# Designing an antibody Fv against a GntR family regulator

The target, a GntR family transcriptional regulator from Pseudomonadota: MFDIQPSSPTPIYRQVIDQVRRLVAGGQLRACDELPSVRSVAERHAINPMTVSKAYSLLEAEGLLTRRRGVGMAVAEGARPAHPPSDRLALLQPALDAAAQQAAQLGLPRETVLQAFDTALRALLTDPKSTP

The starting antibody Fv: VH: QVQLTESGPGLVAPSQSLSITCTVSGFSLTDLNVHWVRQPPGKGLEWLVVILTDGSAYYNSALKSRLSISKDNSKSQVFLKMNSLQTDDTAMYYCARLTRGAYWGQGTTLTVSS VL: DIELTQSPATLSVTPGDSVSLSCRASQSISDALHWYQQKSHESPRLLIKYASELESGIPSRFSGSGSGTDFTLSINSVETEDFGMYFCQQFYELPFTFGGGTKLEIK

Predicted structure:
């Protein structure tokens, strides 16, 4: 579920928070869906369980997650996907702006940058029209 | 059916401490978080602190050194304390639920004056 | 911290007018925004939750729209009981923050 980068300047707990928010905004985590346990995430990614616990607690405080008896953490009942798609794009926009600035500083041709990004997307995304 | 009710001292001298209690009904403190918010007379709302279902807390960074929060789940009570009161701490103090719907107490007035 | 900017600061209208109040967030907050009415010496009253959901017991002349960074509270045919302060509040991330408010007053 999570892609954790320990070498990133972004603290690990923030990485978890941001990924949960994106998954909910995109509809991949829906209201009442269960999150993996703190222990499971910590073991899988070889990270301190207190870091995962902090991320989940902040998401609970903000109302995106709720604790459920016998289950652990789940997406809150009032959570919804962000709509329209432009609202989901707003969550991506800071990363796009940063990449564009770096590409300009590197002097990369526009078509080179677009092709590189398209390649990265194909590795991660499924085109709805290409599904079986 | 969700209710929050604040109770506090009303008038306090400068340099002393505030202690106010929020009593809740219609929900359990093990299910929902409780926030404190204040409003100086004629001014806007300022968020102070949240206490989570597990008892951990997150504070407004500007006030963190003077605030503490705790709760008693079995009594359905949340306790806010603020030390070193000054006249500009004069405000209406509210306990509230602020997410997935919102419920506010009636508030309790704190006046900090000699 | 996420800053909420409300405009206008004051809106003077005659009962029966229709009005729109603006709240702008300094970053995307999705639909994690509440609208409140506050009358003198009262606690805030929830009008709209999740930017667009009318709270139970609130008159249908109130409506909310927007998501991301730009949000609008609309009042169709203002009534005399509607005069007072209106605040937006974000609950996207801590610390939760409030707009500075719009005062709706009689012309």

The site centres on a helix bearing Ser57, Leu58, Glu60, Ala61 and Glu62, followed by Gly63 in a loop and Arg67 on a strand. Arg21, Arg80 and Asp87 lie on the light chain's side of the interface.

Binder residues carry H: or L: and are numbered sequentially along each chain; unprefixed residues are the target's. Each design applies its swaps to the template, the best design so far. All structures and binding effects here are model predictions, not experimental findings.

## The heavy-chain loops around Ala61 and Gly63

When H:Thr99Tyr is introduced into the starting design, predicted binding is greatly weakened. The CDR-H3 threonine rests against Gly63, whereas the tyrosine variant cannot be docked reliably. Glycine lets a partner approach the backbone closely, which may leave no room for a ring.

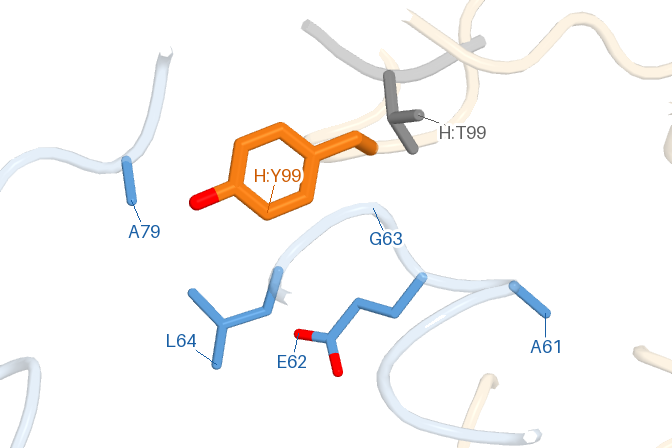
H:Thr99Tyr near Glu62, Gly63 and Leu64, with the old side chain gray, the new one orange and target residues blue. In every panel, a dashed line is a polar contact in that particular model; the description keeps to bonds found in a majority of the models.

Against the template, H:Leu52Thr likely wins on binding. In CDR-H2, leucine lies against Ser57 and Ala61; threonine keeps only Ala61. The shorter side chain may let its neighbours settle closer: H:Tyr58 now hydrogen-bonds to Ser57, and H:Asp54 meets Arg67, though it also approaches the like-charged Glu60. This becomes the template.

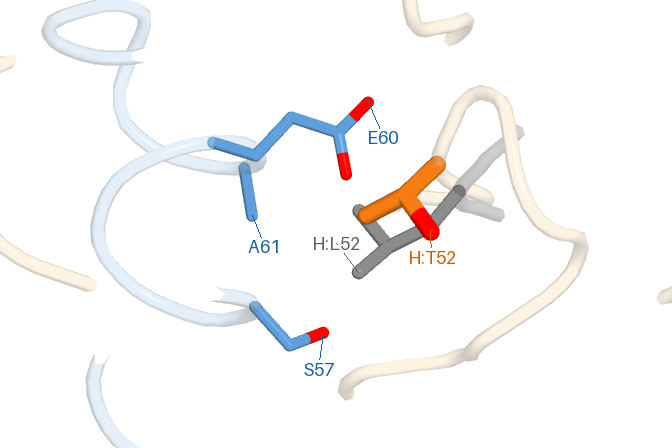
H:Leu52Thr beside Ser57, Glu60 and Ala61.

With H:Val50Phe in place, the binder is predicted to hold the target far more loosely. The CDR-H2 valine only grazes Ala61, yet phenylalanine yields no dependable pose. A light contact evidently need not mean spare room, and the template keeps valine.

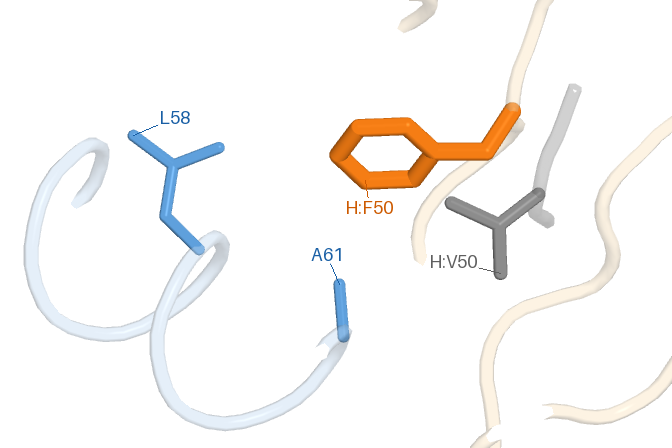
H:Val50Phe beside Leu58 and Ala61.

When H:Asp31Glu + H:Tyr58Arg + L:Leu94Pro are introduced, modelled binding falls sharply. In the template, H:Asp31 brushes Thr66, H:Tyr58 covers Ser57, Leu58 and Ala61, and the L:Leu94 backbone hydrogen-bonds to Glu62. The variant has no reliable pose. Arginine brings charge to a largely nonpolar patch and proline lacks a backbone NH, but no single swap can be blamed.

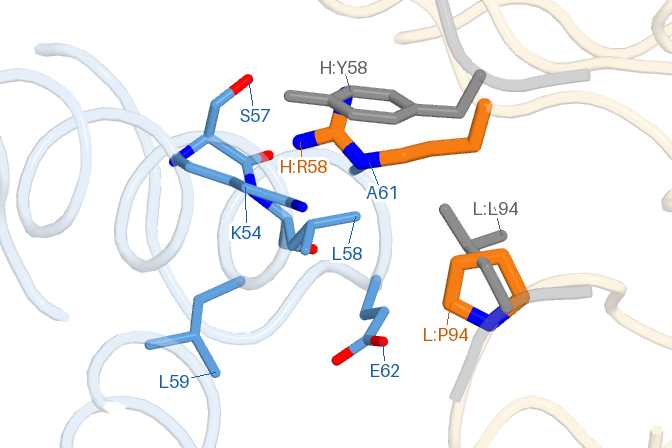
H:Tyr58Arg and L:Leu94Pro laid onto the template's pose, near Ser57, Leu58, Ala61 and Glu62.

H:Tyr58Phe + L:Tyr92Lys likely beats the template on binding. Phenylalanine retains the ring's packing and gives up the hydrogen bond to Ser57, which now bonds to H:Asp54 and H:Ser56. H:Thr53 gains a bond to Arg67. In CDR-L3, lysine loses tyrosine's contacts with Arg21 and only skims Glu62, while L:Ser67 releases Asp87. The richer CDR-H2 network may outweigh the losses, though the swaps' effects cannot be separated. Both enter the template.

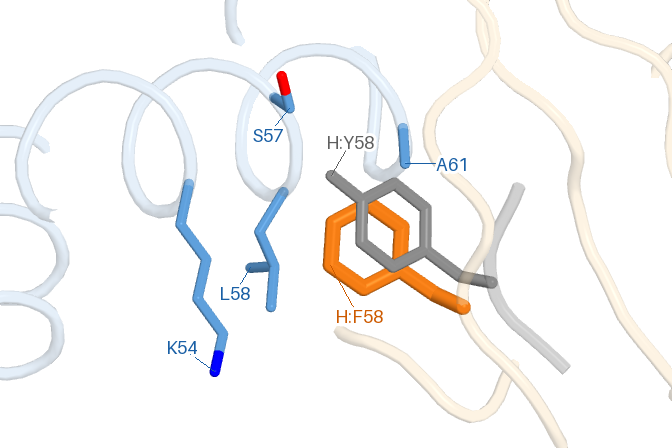
H:Tyr58Phe beside Lys54, Ser57, Leu58 and Ala61.

## The light-chain loops and Ser57

With L:Ser28Asn, the binder is expected to bind about as before. Serine in CDR-L1 hardly reaches Asp87; the longer asparagine hydrogen-bonds to it and packs against both it and Ala90. The new contacts bring no clear gain, so the template stays.

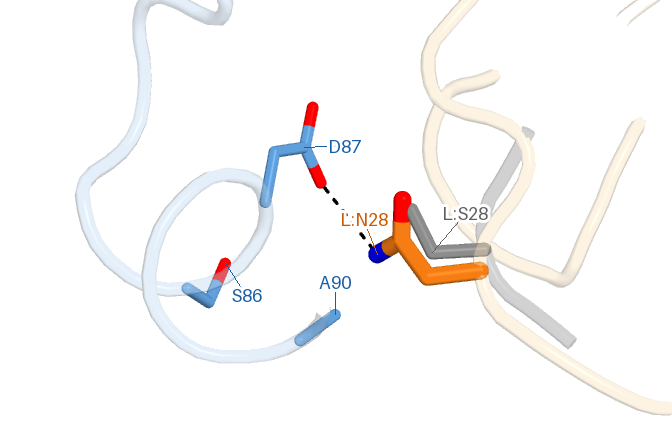
L:Ser28Asn beside Ser86, Asp87 and Ala90.

When L:Glu93Gly + L:Leu94Phe are introduced, predicted binding is much weaker. In the template, L:Glu93 forms a salt bridge with Arg21 and L:Leu94 fits against Glu62; the variant finds no trustworthy pose. Glycine removes the charge and may loosen CDR-L3, while phenylalanine adds bulk. Either could be responsible.

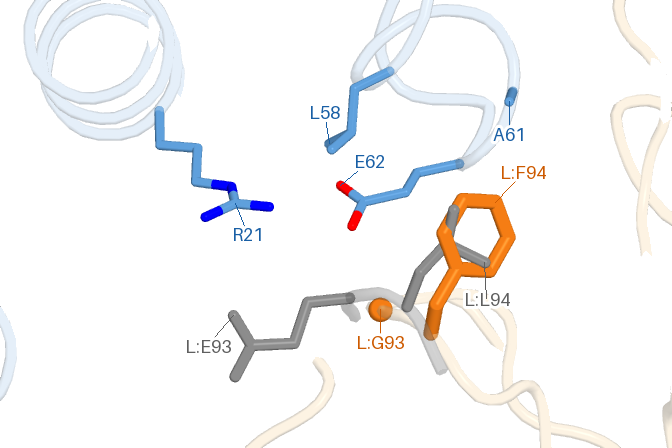
L:Glu93Gly + L:Leu94Phe near Arg21, Leu58, Ala61 and Glu62.

Against the template, H:Ser56Asn + L:Ser30Pro + L:Glu53Pro likely ties on binding. H:Asn56 keeps the hydrogen bond to Ser57 and adds packing, and L:Pro30 firms up a faint contact with His83. In CDR-L2, L:Pro53 forfeits the salt bridge to Arg80. Gains and losses may cancel, and none of the swaps is kept.

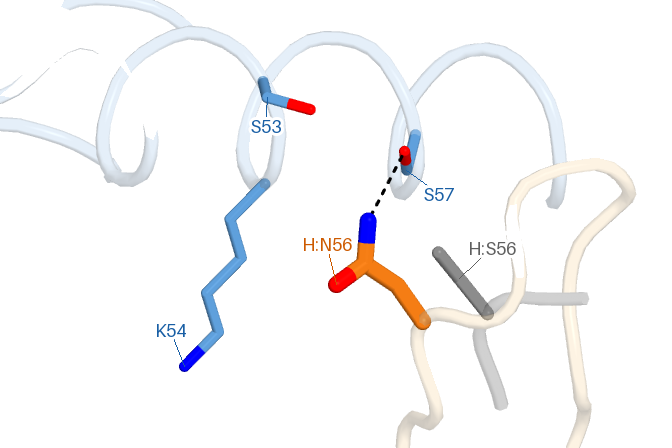
H:Ser56Asn beside Ser53, Lys54 and Ser57.

## CDR-H2 and CDR-H1 around Glu60 and Arg67

With H:Thr53Glu in place, the binder is predicted to bind far more loosely. Threonine hydrogen-bonds to both Glu60 and Arg67. With glutamate the pose shifts, and the side chain instead meets Pro36, Ser40 and the Ser37 backbone. Repulsion from Glu60 is a plausible cause, and threonine stays.

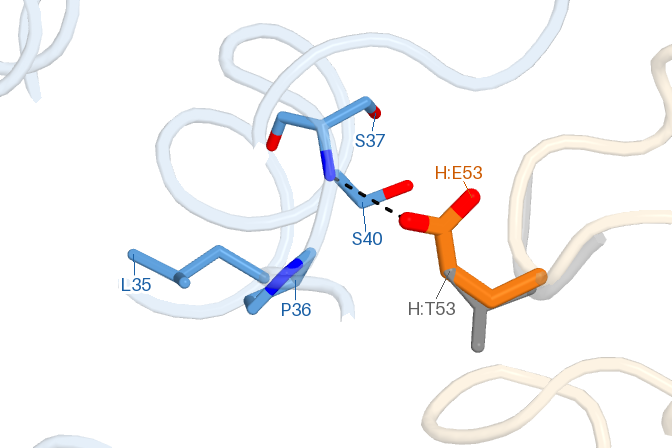
H:Thr53Glu near Pro36, Ser37 and Ser40, with the template laid onto the variant's pose.

When H:Ser56Asn + H:Phe58Asn + L:Asp31Phe are introduced, predicted binding is weakened. The binder sits differently: H:Asn56 has no steady partner, H:Asn58 trades the ring's helix contacts for a faint touch on Gly70, and L:Phe31 loses aspartate's salt bridge to Arg80. H:Ser56Asn was tolerated in an earlier combination, so the other two swaps are likelier causes. The template is unchanged.

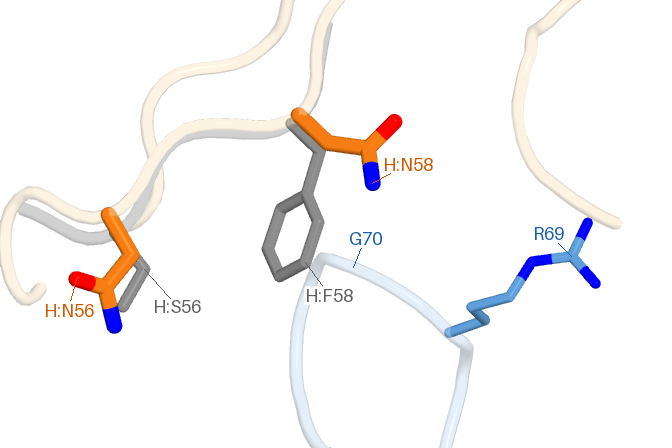
H:Ser56Asn and H:Phe58Asn near Arg69 and Gly70, with the template laid onto the variant's pose.

H:Asn33Thr + H:Thr53Ser + L:Ser28Asn likely wins over the template on binding. In CDR-H1, H:Thr33 packs against Glu60 where asparagine bonded to its backbone. H:Ser53 preserves the bonds to Glu60 and Arg67 and adds one from its own backbone to Glu60, while H:Asp54 no longer crowds that like charge. L:Asn28 again engages Asp87 and Ala90. Since that swap alone was neutral, the heavy-chain pair probably matters more. All three join the template.

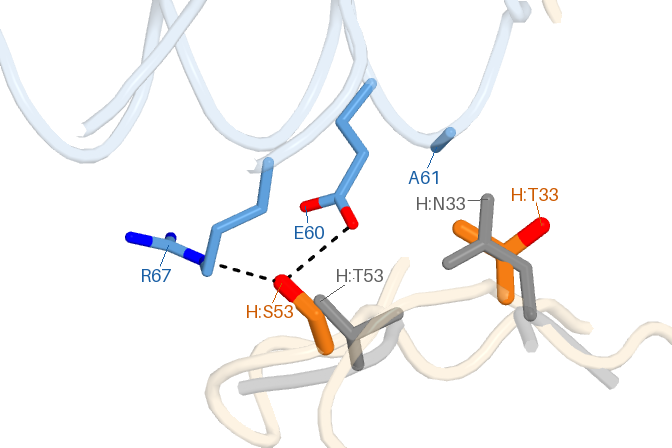
H:Asn33Thr and H:Thr53Ser beside Glu60, Ala61 and Arg67.

## The surface spanning Arg21, Leu58 and Glu62

With L:Glu93Tyr, the binder is predicted to bind more tightly. A salt bridge to Arg21 gives way to packing against the same residue. Aromatic rings pair well with arginine, and may offer more here than a charge pair that competes with water. This design becomes the template.

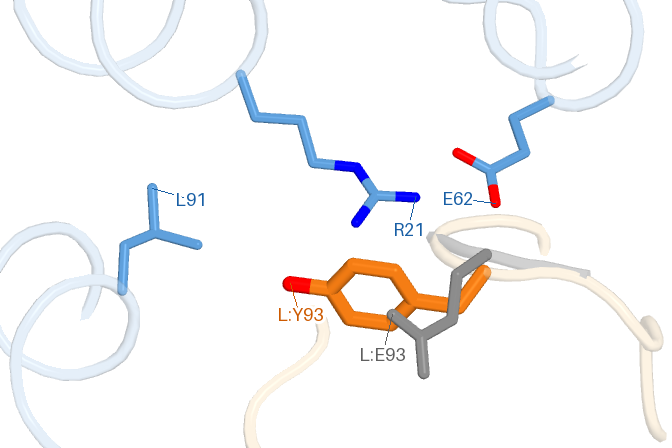
L:Glu93Tyr near Arg21, Glu62 and Leu91.

When H:Phe58Leu is introduced, computed binding drops steeply. Phenylalanine spans Ser57, Leu58 and Ala61, but leucine gives no credible pose. Hydrophobicity alone seems insufficient: both tolerated residues here, tyrosine and phenylalanine, offer a broad, flat face. The ring stays.

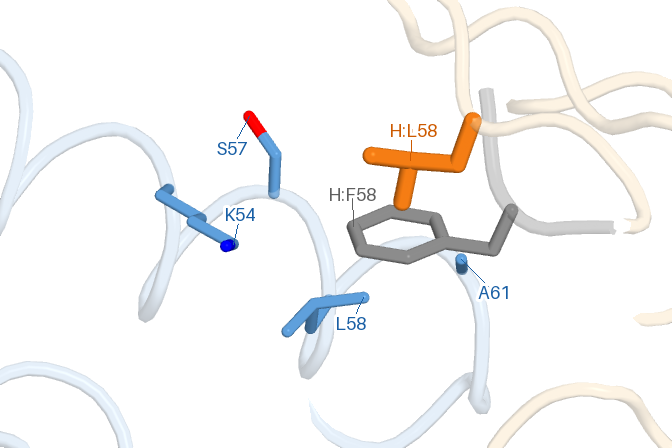
H:Phe58Leu beside Lys54, Ser57, Leu58 and Ala61.

Against the template, L:Phe91Gly is likely a draw on binding. Both residues only brush Glu62, which suggests that this CDR-L3 ring contributes little to the interface. The swap is not carried forward.

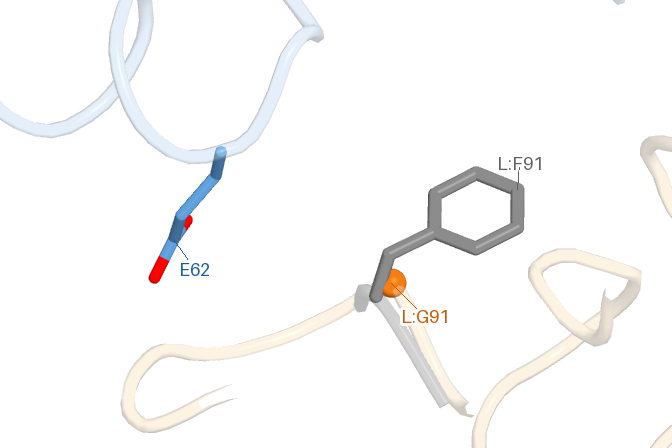
L:Phe91Gly beside Glu62.

With L:Leu94Tyr in place, the binder is expected to bind far more loosely, and the template stands. Leucine packs against Glu62 and bonds to it through the backbone; tyrosine leaves no reliable pose. This single swap suggests that a ring disturbs that close fit, consistent with the earlier design containing L:Leu94Phe.

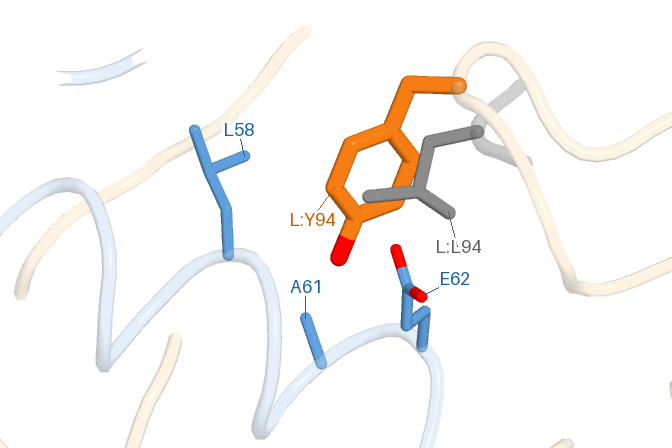
L:Leu94Tyr beside Leu58, Ala61 and Glu62.

## The whole interface

The best design carries H:Asn33Thr + H:Leu52Thr + H:Thr53Ser + H:Tyr58Phe + L:Ser28Asn + L:Tyr92Lys + L:Glu93Tyr. It has a confidently modelled interface and is predicted to bind far better than the start.

Its sequence: VH: QVQLTESGPGLVAPSQSLSITCTVSGFSLTDLTVHWVRQPPGKGLEWLVVITSDGSAFYNSALKSRLSISKDNSKSQVFLKMNSLQTDDTAMYYCARLTRGAYWGQGTTLTVSS VL: DIELTQSPATLSVTPGDSVSLSCRASQNISDALHWYQQKSHESPRLLIKYASELESGIPSRFSGSGSGTDFTLSINSVETEDFGMYFCQQFKYLPFTFGGGTKLEIK

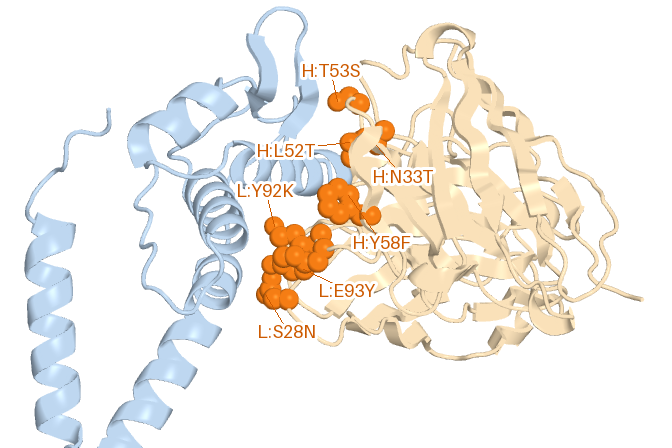
The final complex, with the target pale blue, the binder pale orange and side chains that differ from the start as orange spheres.

The predictions favor an aromatic ring at H:58 over Ser57, Leu58 and Ala61, with compact residues nearby: H:Val50 and H:Thr52 on Ala61, H:Thr33 on Glu60 and H:Thr99 on Gly63. They favor a small hydroxyl side chain at H:53 between Glu60 and Arg67, supported by H:Asp54 bonding to Ser57 and Arg67, and a polar H:56 on Ser57.

On the light chain, the models prefer tyrosine at L:93 against Arg21 and leucine at L:94, which shares Glu62 with L:Phe96. L:28 and L:91 appear more forgiving. The changes to avoid, by these predictions, are rings at H:50, H:99 or L:94, glutamate at H:53, and loss of the ring at H:58.